Redesigning a minibinder against a Methylomagnum ishizawai restriction endonuclease

The starting design is a 64-residue minibinder, an N-terminal loop followed by two helices, with all three parts resting on the target. That target is a restriction endonuclease from Methylomagnum ishizawai, or possibly one domain of it.

Target sequence: MDWDHVWTDALLSDLPFKVELDQWGQIVMNPMKVRHVLMRNIISDQLKQVIAGYGKTLQCLPVMTPENVKMPDVVWFSPERYEQMMHSEISPIMPEVCVEVLAPGENVERLLHKKDLYLRGGAVEFWLCDDTGKLSFYDDLDVLEYSRLIPAFPHRVEPD

Starting binder: DYYEDDLPEAKELVVRLVRLHRRLRRAVRDGEGSPEEIARLERQIEEVKARMHEIHEEAERAHQ

Predicted structure:
Amino acid sequence: MDWDHVWTDALLSDLPFKVELDQWGQIVMNPMKVRHVLMRNIISDQLKQVIAGYGKTLQCLPVMTPENVKMPDVVWFSPERYEQMMHSEISPIMPEVCVEVLAPGENVERLLHKKDLYLRGGAVEFWLCDDTGKLSFYDDLDVLEYSRLIPAFPHRVEPD
Amino acid sequence: DYYEDDLPEAKELVVRLVRLHRRLRRAVRDGEGSPEEIARLERQIEEVKARMHEIHEEAERAHQ
Repeated sequence: MDWDHVWTDALLSDLPFKVELDQWGQIVMNPMKVRHVLMRNIISDQLKQVIAGYGKTLQCLPVMTPENVKMPDVVWFSPERYEQMMHSEISPIMPEVCVEVLAPGENVERLLHKKDLYLRGGAVEFWLCDDTGKLSFYDDLDVLEYSRLIPAFPHRVEPD
Repeated sequence: DYYEDDLPEAKELVVRLVRLHRRLRRAVRDGEGSPEEIARLERQIEEVKARMHEIHEEAERAHQ
């Protein structure tokens, strides 16, 4: 199946689903539930506030990984990496920060697998937000007490 | 707990949506599609998207 025009033409952009591909090119879909969307928006807004215009924060960006196209919930690019991807519909490079928000009932092991994919693919940090709003930060070696890239980001965000 | 297993119709609809989009691009770009065929393909795409929104709403209600 030819996927090039799917993202280029924004065919899926108005649908309430996260659409990803596995390593075999098979479709992996998740509905975007209201609580998950709210939490994702809160994290994105907090990140934009903390970085004060440095780099670029995006939501649900399709990114090429070692396991085909994935859509991290929130990403942050340094200015350098953003310039390299800004004309692409599917980012050919990993952002420095990838954030995944745990959906209600979702197995956290699936998100920890994505952590491995993103870090192997070139991300510097992976952030996991659980269903209570608690942040866990990781790099390729360890769990971090706080983000080294964005140390002002809090360990908890509150849904409004 | 895996949303993929709960949404087989939505996966099939994404495949159909991609195929309809490809046909529409050919009809427009190659100039061989009549205005009627192009309009029909556009309507079919919107119908698929509407059904996907319905599936999402049904899934939301089922988890209430």

Every structure and binding effect here is computed, not measured.

The binder's L7, A10, V14, M52 and H56 cover a largely hydrophobic patch around target F17, M29 and P31. Salt bridges flank it, from binder E4, R25 and K49 to target R110, D9 and D14, respectively. Each variant is built on the best design so far, which I call the template.

1. E4→V, L7→T and R25→E. Binder E4 and R25 pair with target R110 and D9, while L7 rests on target F17 and P31. With these changes, predicted affinity falls sharply, and no reliable binding arrangement emerges. Losing both salt bridges and some hydrophobic cover could explain it, though the effects can't be separated.

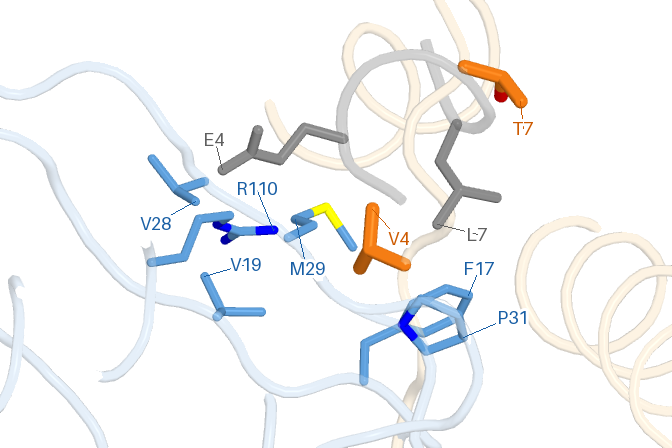
E4→V and L7→T overlaid near target F17, V28, P31 and R110, with old side chains gray, new ones orange and target residues blue. The close-ups each come from a single predicted structure, whose polar contacts are dashed; the text counts only contacts that most of the models share.

2. L17→A, R25→H and E60→R. The old residues touch target L11, D9 and K33, respectively. Applied to the template, this set is predicted to disfavor binding heavily. The binder's placement becomes uncertain. Plausibly alanine leaves a gap, histidine replaces arginine's charge poorly, and the new arginine repels target K33.

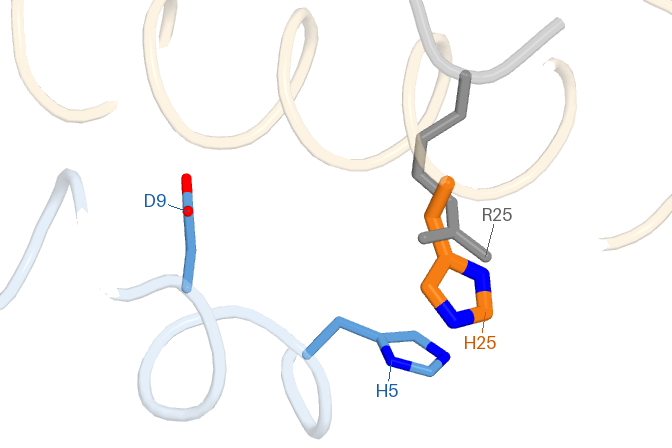
R25→H beside target H5 and D9.

3. V14→S and E60→D. Binder V14 nestles among target W3, I27 and M29, and E60 lies against target K33. This binder is a far weaker predicted hit than the template, with no convincing docked position. I suspect the polar serine in a greasy site, but the shorter acid may contribute.

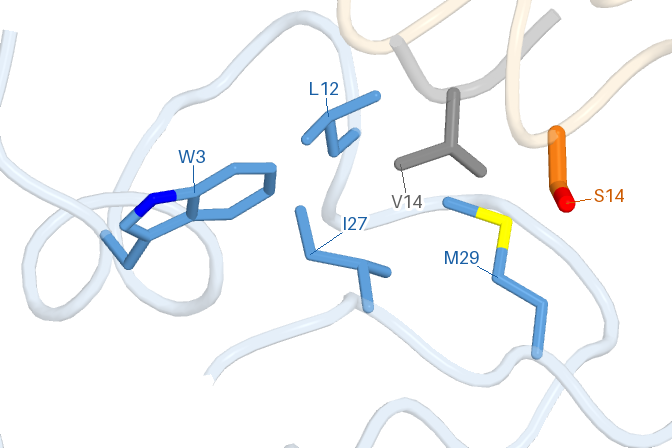
V14→S among target W3, L12, I27 and M29.

4. E4→P, A10→T and E60→Q. Binder E4 contacts target V28 and R110, A10 sits on target F17 and M29, and E60 meets target K33. By the model's reckoning, this variant binds far more weakly than the template. It has no dependable complex to inspect, but proline may constrain the loop and threonine may crowd alanine's space.

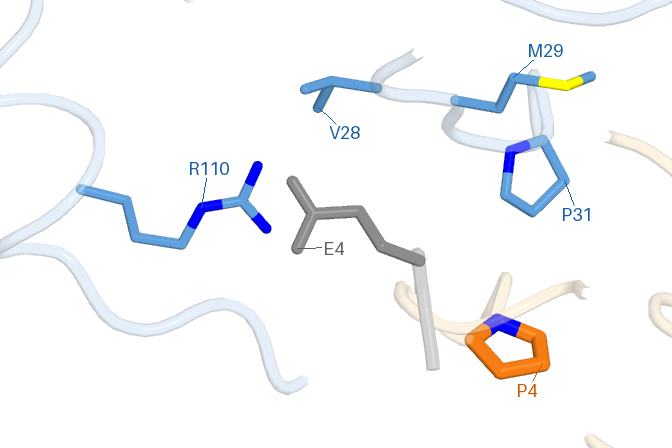
E4→P overlaid near target V28, M29, P31 and R110.

5. H53→W and H56→Y. Binder H53 touches target L15 and P16 and hydrogen-bonds to the target's D14 backbone. Binder H56 lies against target P16, F17, P31 and M32, bonding to the M32 backbone. We'd expect binding to be stronger than the template's, so both changes carry forward. Y56 keeps the histidine's contacts, while W53 holds only target P16. Larger rings probably cover this proline-flanked surface better, though neither change can be credited alone.

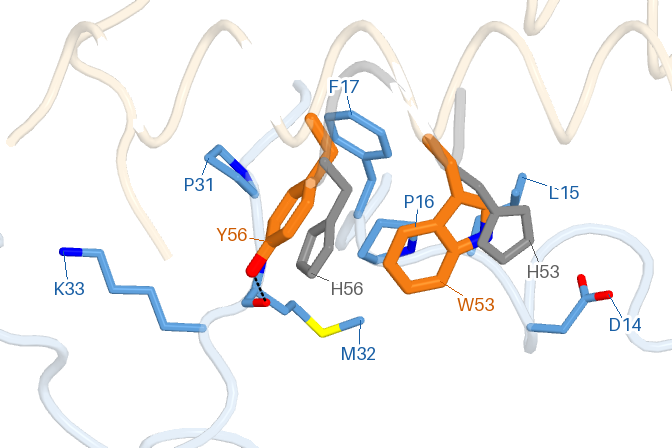
H53→W and H56→Y around target P16, F17, P31 and M32.

6. D1→G, E4→Q and V18→S. In this template, binder D1 grazes target N30, E4 brushes target G105 and R110, and V18 rests on target V6. With these changes, computed affinity drops steeply. Q4 makes a backbone hydrogen bond to target N30 and S18 meets target H5, but binder H21 and K49 lose hydrogen bonds to target D9 and L11. The new loop contacts apparently can't offset less secure helices.

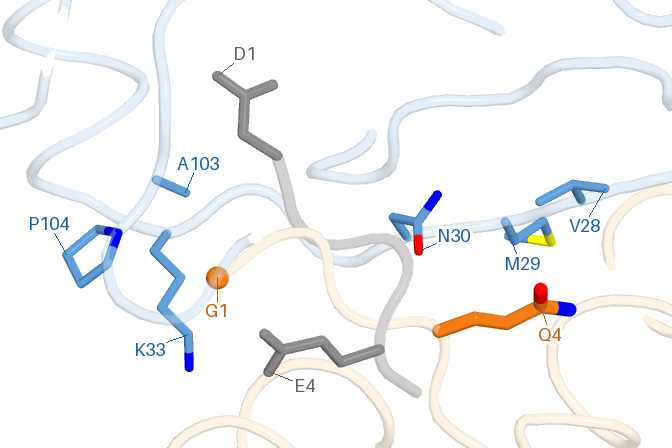
D1→G and E4→Q overlaid near target N30, K33, A103 and P104.

7. D5→L, H21→K and E42→R. Binder D5 and E42 have no lasting target contacts, while H21 hydrogen-bonds to target D9 and touches target L11. Applied to the template, the set favors binding in the model, and all three changes are kept. The binder shifts, with L5 covering target F17 and P31 and pairing backbone to backbone with target M29. K21 bonds to the target's L11 backbone, and R42 stays unengaged. A better-anchored loop is a likely reason, although the lysine may help too.

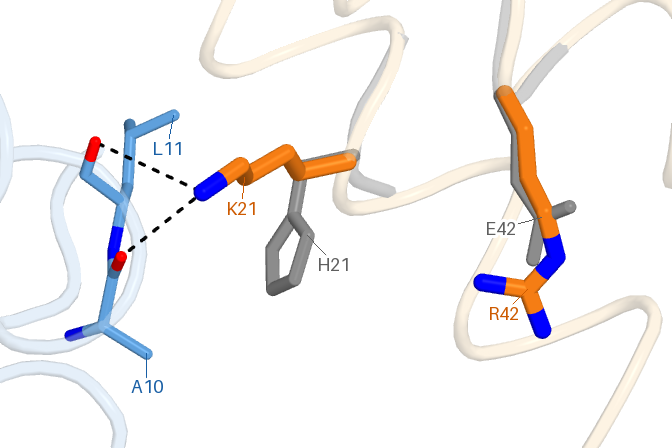
H21→K and E42→R in an overlay showing target A10 and L11.

8. E4→K and E60→Q. Binder E4 now leans on target V28, and E60 forms a salt bridge with target K33. The result is a much weaker predicted hit than the template and can't be placed reliably. Both changes remove negative charge, which probably matters near target K33 and R110.

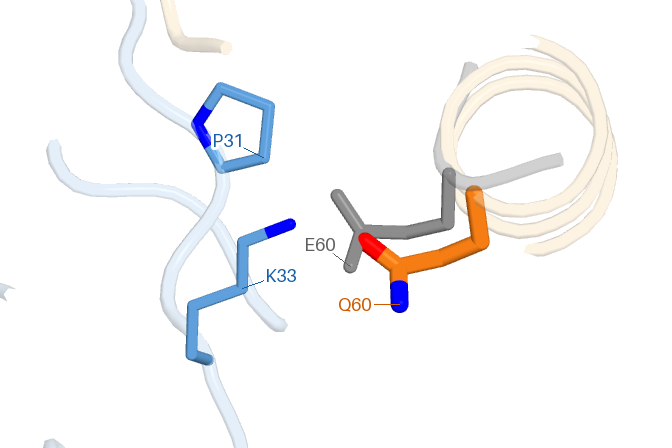
E60→Q overlaid beside target P31 and K33.

9. D1→E and Y56→M. Binder D1 touches target P104 and G105, while Y56 fills the site formed by target P16, F17, P31 and M32. The model rates this variant a far weaker binder than the template and leaves its position unresolved. Methionine has neither a ring nor a side-chain hydrogen-bond donor, making it the likelier cause.

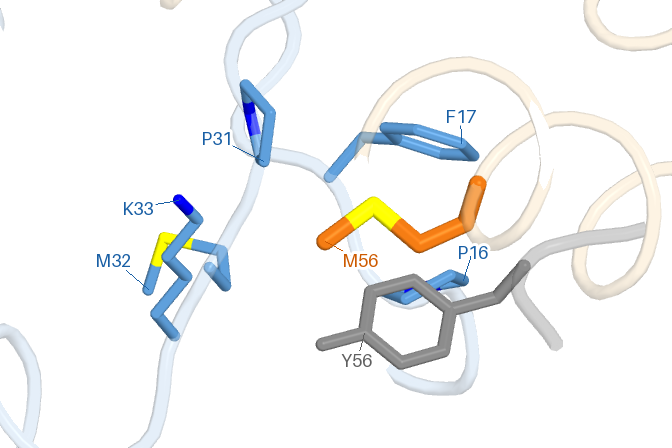
Y56→M among target P16, F17, P31 and M32.

10. D1→M and V18→S. Binder D1 meets target P104 and G105, and V18 contacts target V6 and W7. We'd expect much weaker binding than the template's. No trustworthy complex results. Both variants carrying S18 fare badly, hinting that this position needs a nonpolar side chain, although both also change binder D1.

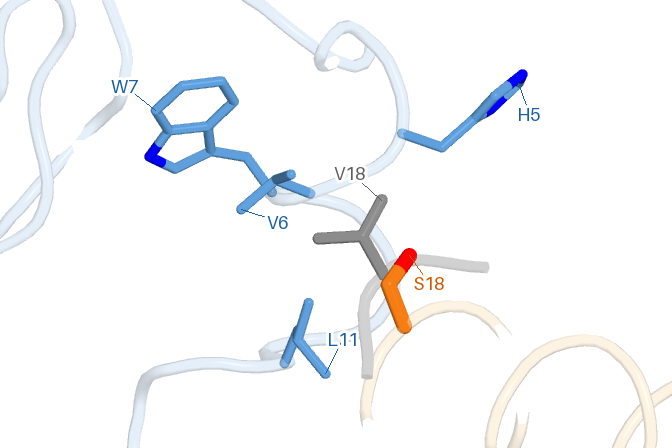
V18→S near target H5, V6, W7 and L11.

11. R22→K and Y56→A. Binder R22 only skims target H5 and E89, whereas Y56 engages target P16, F17, P31 and M32. With this pair, modelled affinity falls a long way. K22 finds the target's D2 backbone, but A56 loses target P31 and M32, and binder R25 loses a salt bridge to target E89. Removing the ring plausibly loosens the wider interface.

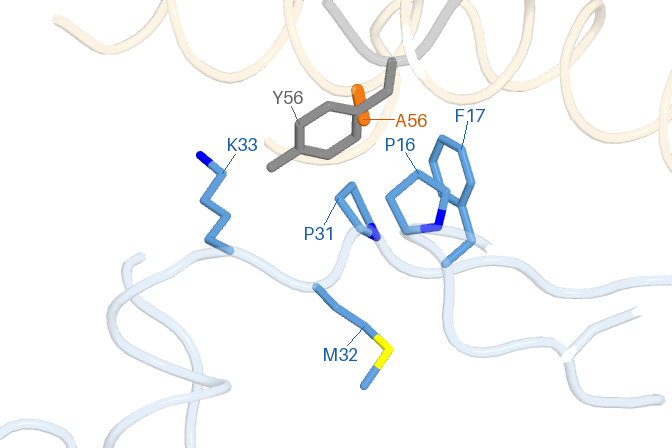
Y56→A with target P16, F17, P31 and M32.

12. D1→L and V14→K. Binder D1 lies by target P104 and G105, and V14 presses against target V19 and M29. On the template, these changes are predicted to disfavor binding strongly, and the binder finds no clear seat. Burying lysine's charge in a hydrophobic site is probably costly.

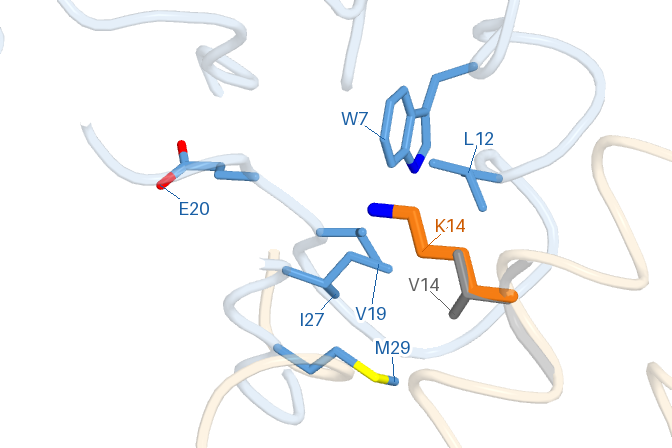
V14→K overlaid among target L12, V19, I27 and M29.

13. D1→E and A10→I. Binder D1 contacts target P104 and G105, and A10 sits against target M29. This is a far weaker computed hit than the template, with an uncertain placement. Isoleucine may be too bulky here, as threonine may be in variant 4, but the change at position 1 could also matter.

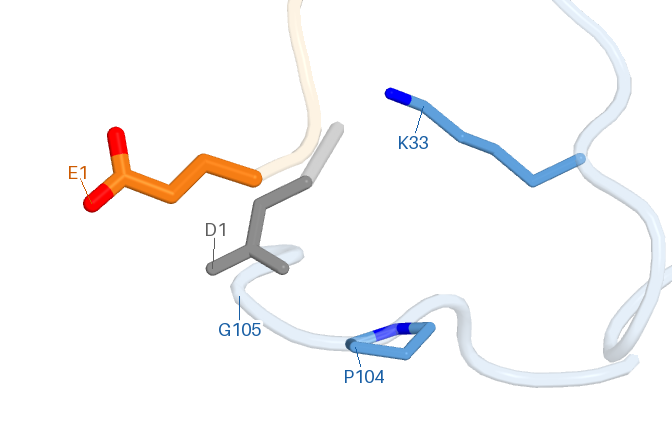
D1→E beside target K33, P104 and G105.

14. L7→D and M52→L. Binder L7 no longer makes a consistent target contact, while M52 lies on target L15 and F17. By the model's reckoning, this variant binds more strongly than the template, and it takes over. L52 keeps the same partners, D7 stays off the target, and binder R29 picks up target W3. Leucine may fit more snugly than methionine, or aspartate may suit position 7 now that binder L5 covers its old site.

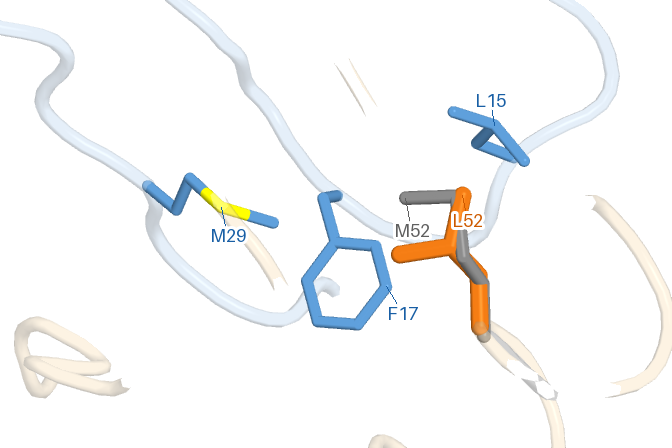
M52→L near target L15, F17 and M29.

15. V15→L, K49→N and Y56→I. Binder V15 hardly reaches target I27, and K49 pairs with target D14. Binder Y56 covers target P16, F17 and P31 and bonds to the target's M32 backbone. Expected binding is far weaker than the template's, with no well-defined complex. Asparagine can't form the salt bridge and isoleucine lacks the ring and hydroxyl, so either could be responsible.

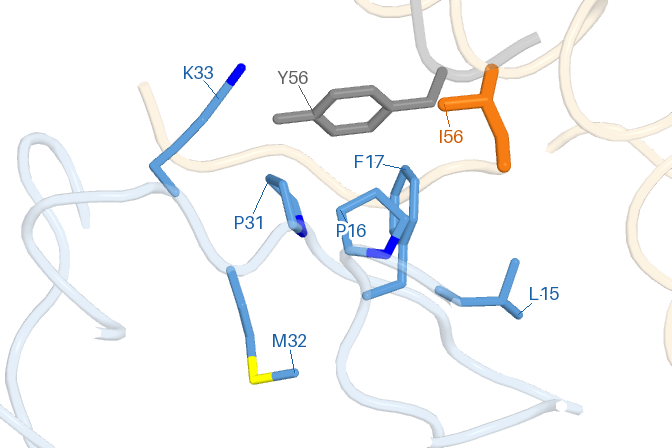
Y56→I facing target P16, F17, P31 and M32.

16. Y3→L and R25→F. Binder Y3 rests on target P31 and makes a backbone hydrogen bond to target N30. Binder R25 pairs with target E89 and bonds to the target's H87 backbone. With these changes, predicted affinity plunges, and the model can't settle on a position. Phenylalanine supplies neither of arginine's polar interactions, a likely cost, and leucine may cover the proline less well.

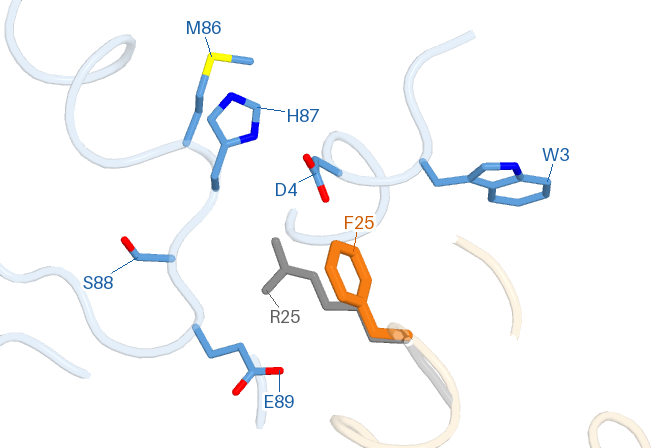
R25→F overlaid near target W3, H87 and E89.

17. E4→D and E60→Y. Binder E4 touches target V28, and E60 pairs with target K33. Applied to the template, these changes disfavor predicted binding, though less severely than the earlier setbacks. D4 hydrogen-bonds to target N30, Y60 still touches target K33 without a salt bridge, and binder R29 loses target W3. The missing charge pair is a reasonable suspect.

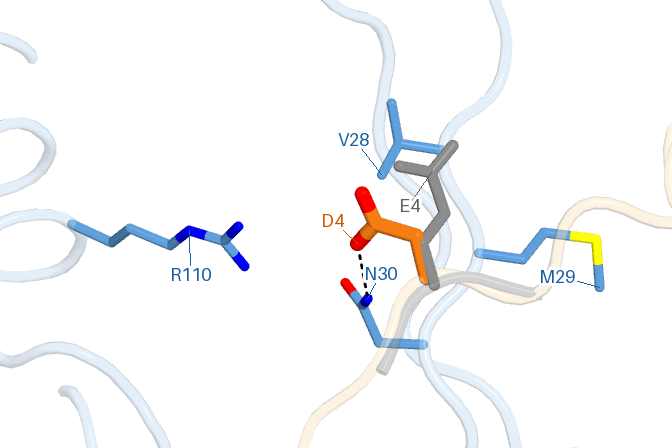
E4→D beside target V28, N30 and R110.

The best design overall is variant 14, which is predicted to bind far better than the start. It carries D5→L, L7→D, H21→K, E42→R, M52→L, H53→W and H56→Y.

Final binder: DYYELDDPEAKELVVRLVRLKRRLRRAVRDGEGSPEEIARLRRQIEEVKARLWEIYEEAERAHQ

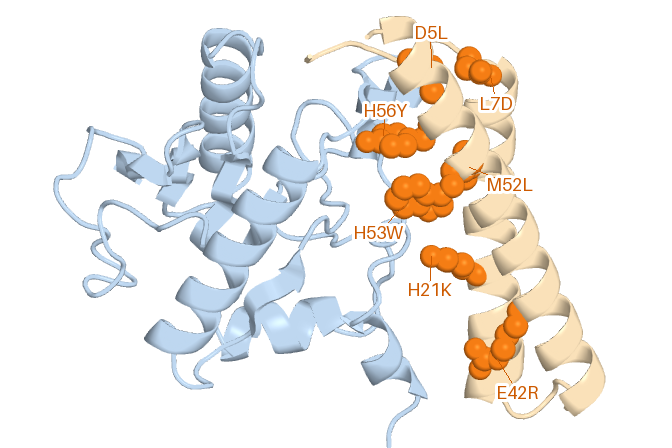
The final complex, with the target pale blue, the binder pale orange and side chains that differ from the start as orange spheres.

So what does this target want? Since no change is tested alone, the preferences at single positions are inferences. The predictions favor hydrophobic cover over target L15, P16, F17, M29 and P31. The binder provides it with leucines at 5, 17 and 52, a small alanine at 10, valine at 14 and tryptophan at 53, while valine at 18 covers target L11. Binder position 56 does best with a ring that can also hydrogen-bond to the target's M32 backbone, as tyrosine does. Backbone hydrogen bonds fasten the binder's N-terminal loop to target M29, N30 and P104.

Around that core, the predictions favor complementary charges: binder K21 and K49 for target D14, binder R22 and R25 for target E89, and binder E60 for target K33. They disfavor variants that put polar residues at binder positions 14 or 18, add bulk at 10, remove the ring at 56, or give up the charges at 25, 49 or 60. Every variant altering binder D1 or E4 also comes out worse, so those are safest left alone, though their contacts don't fully explain why.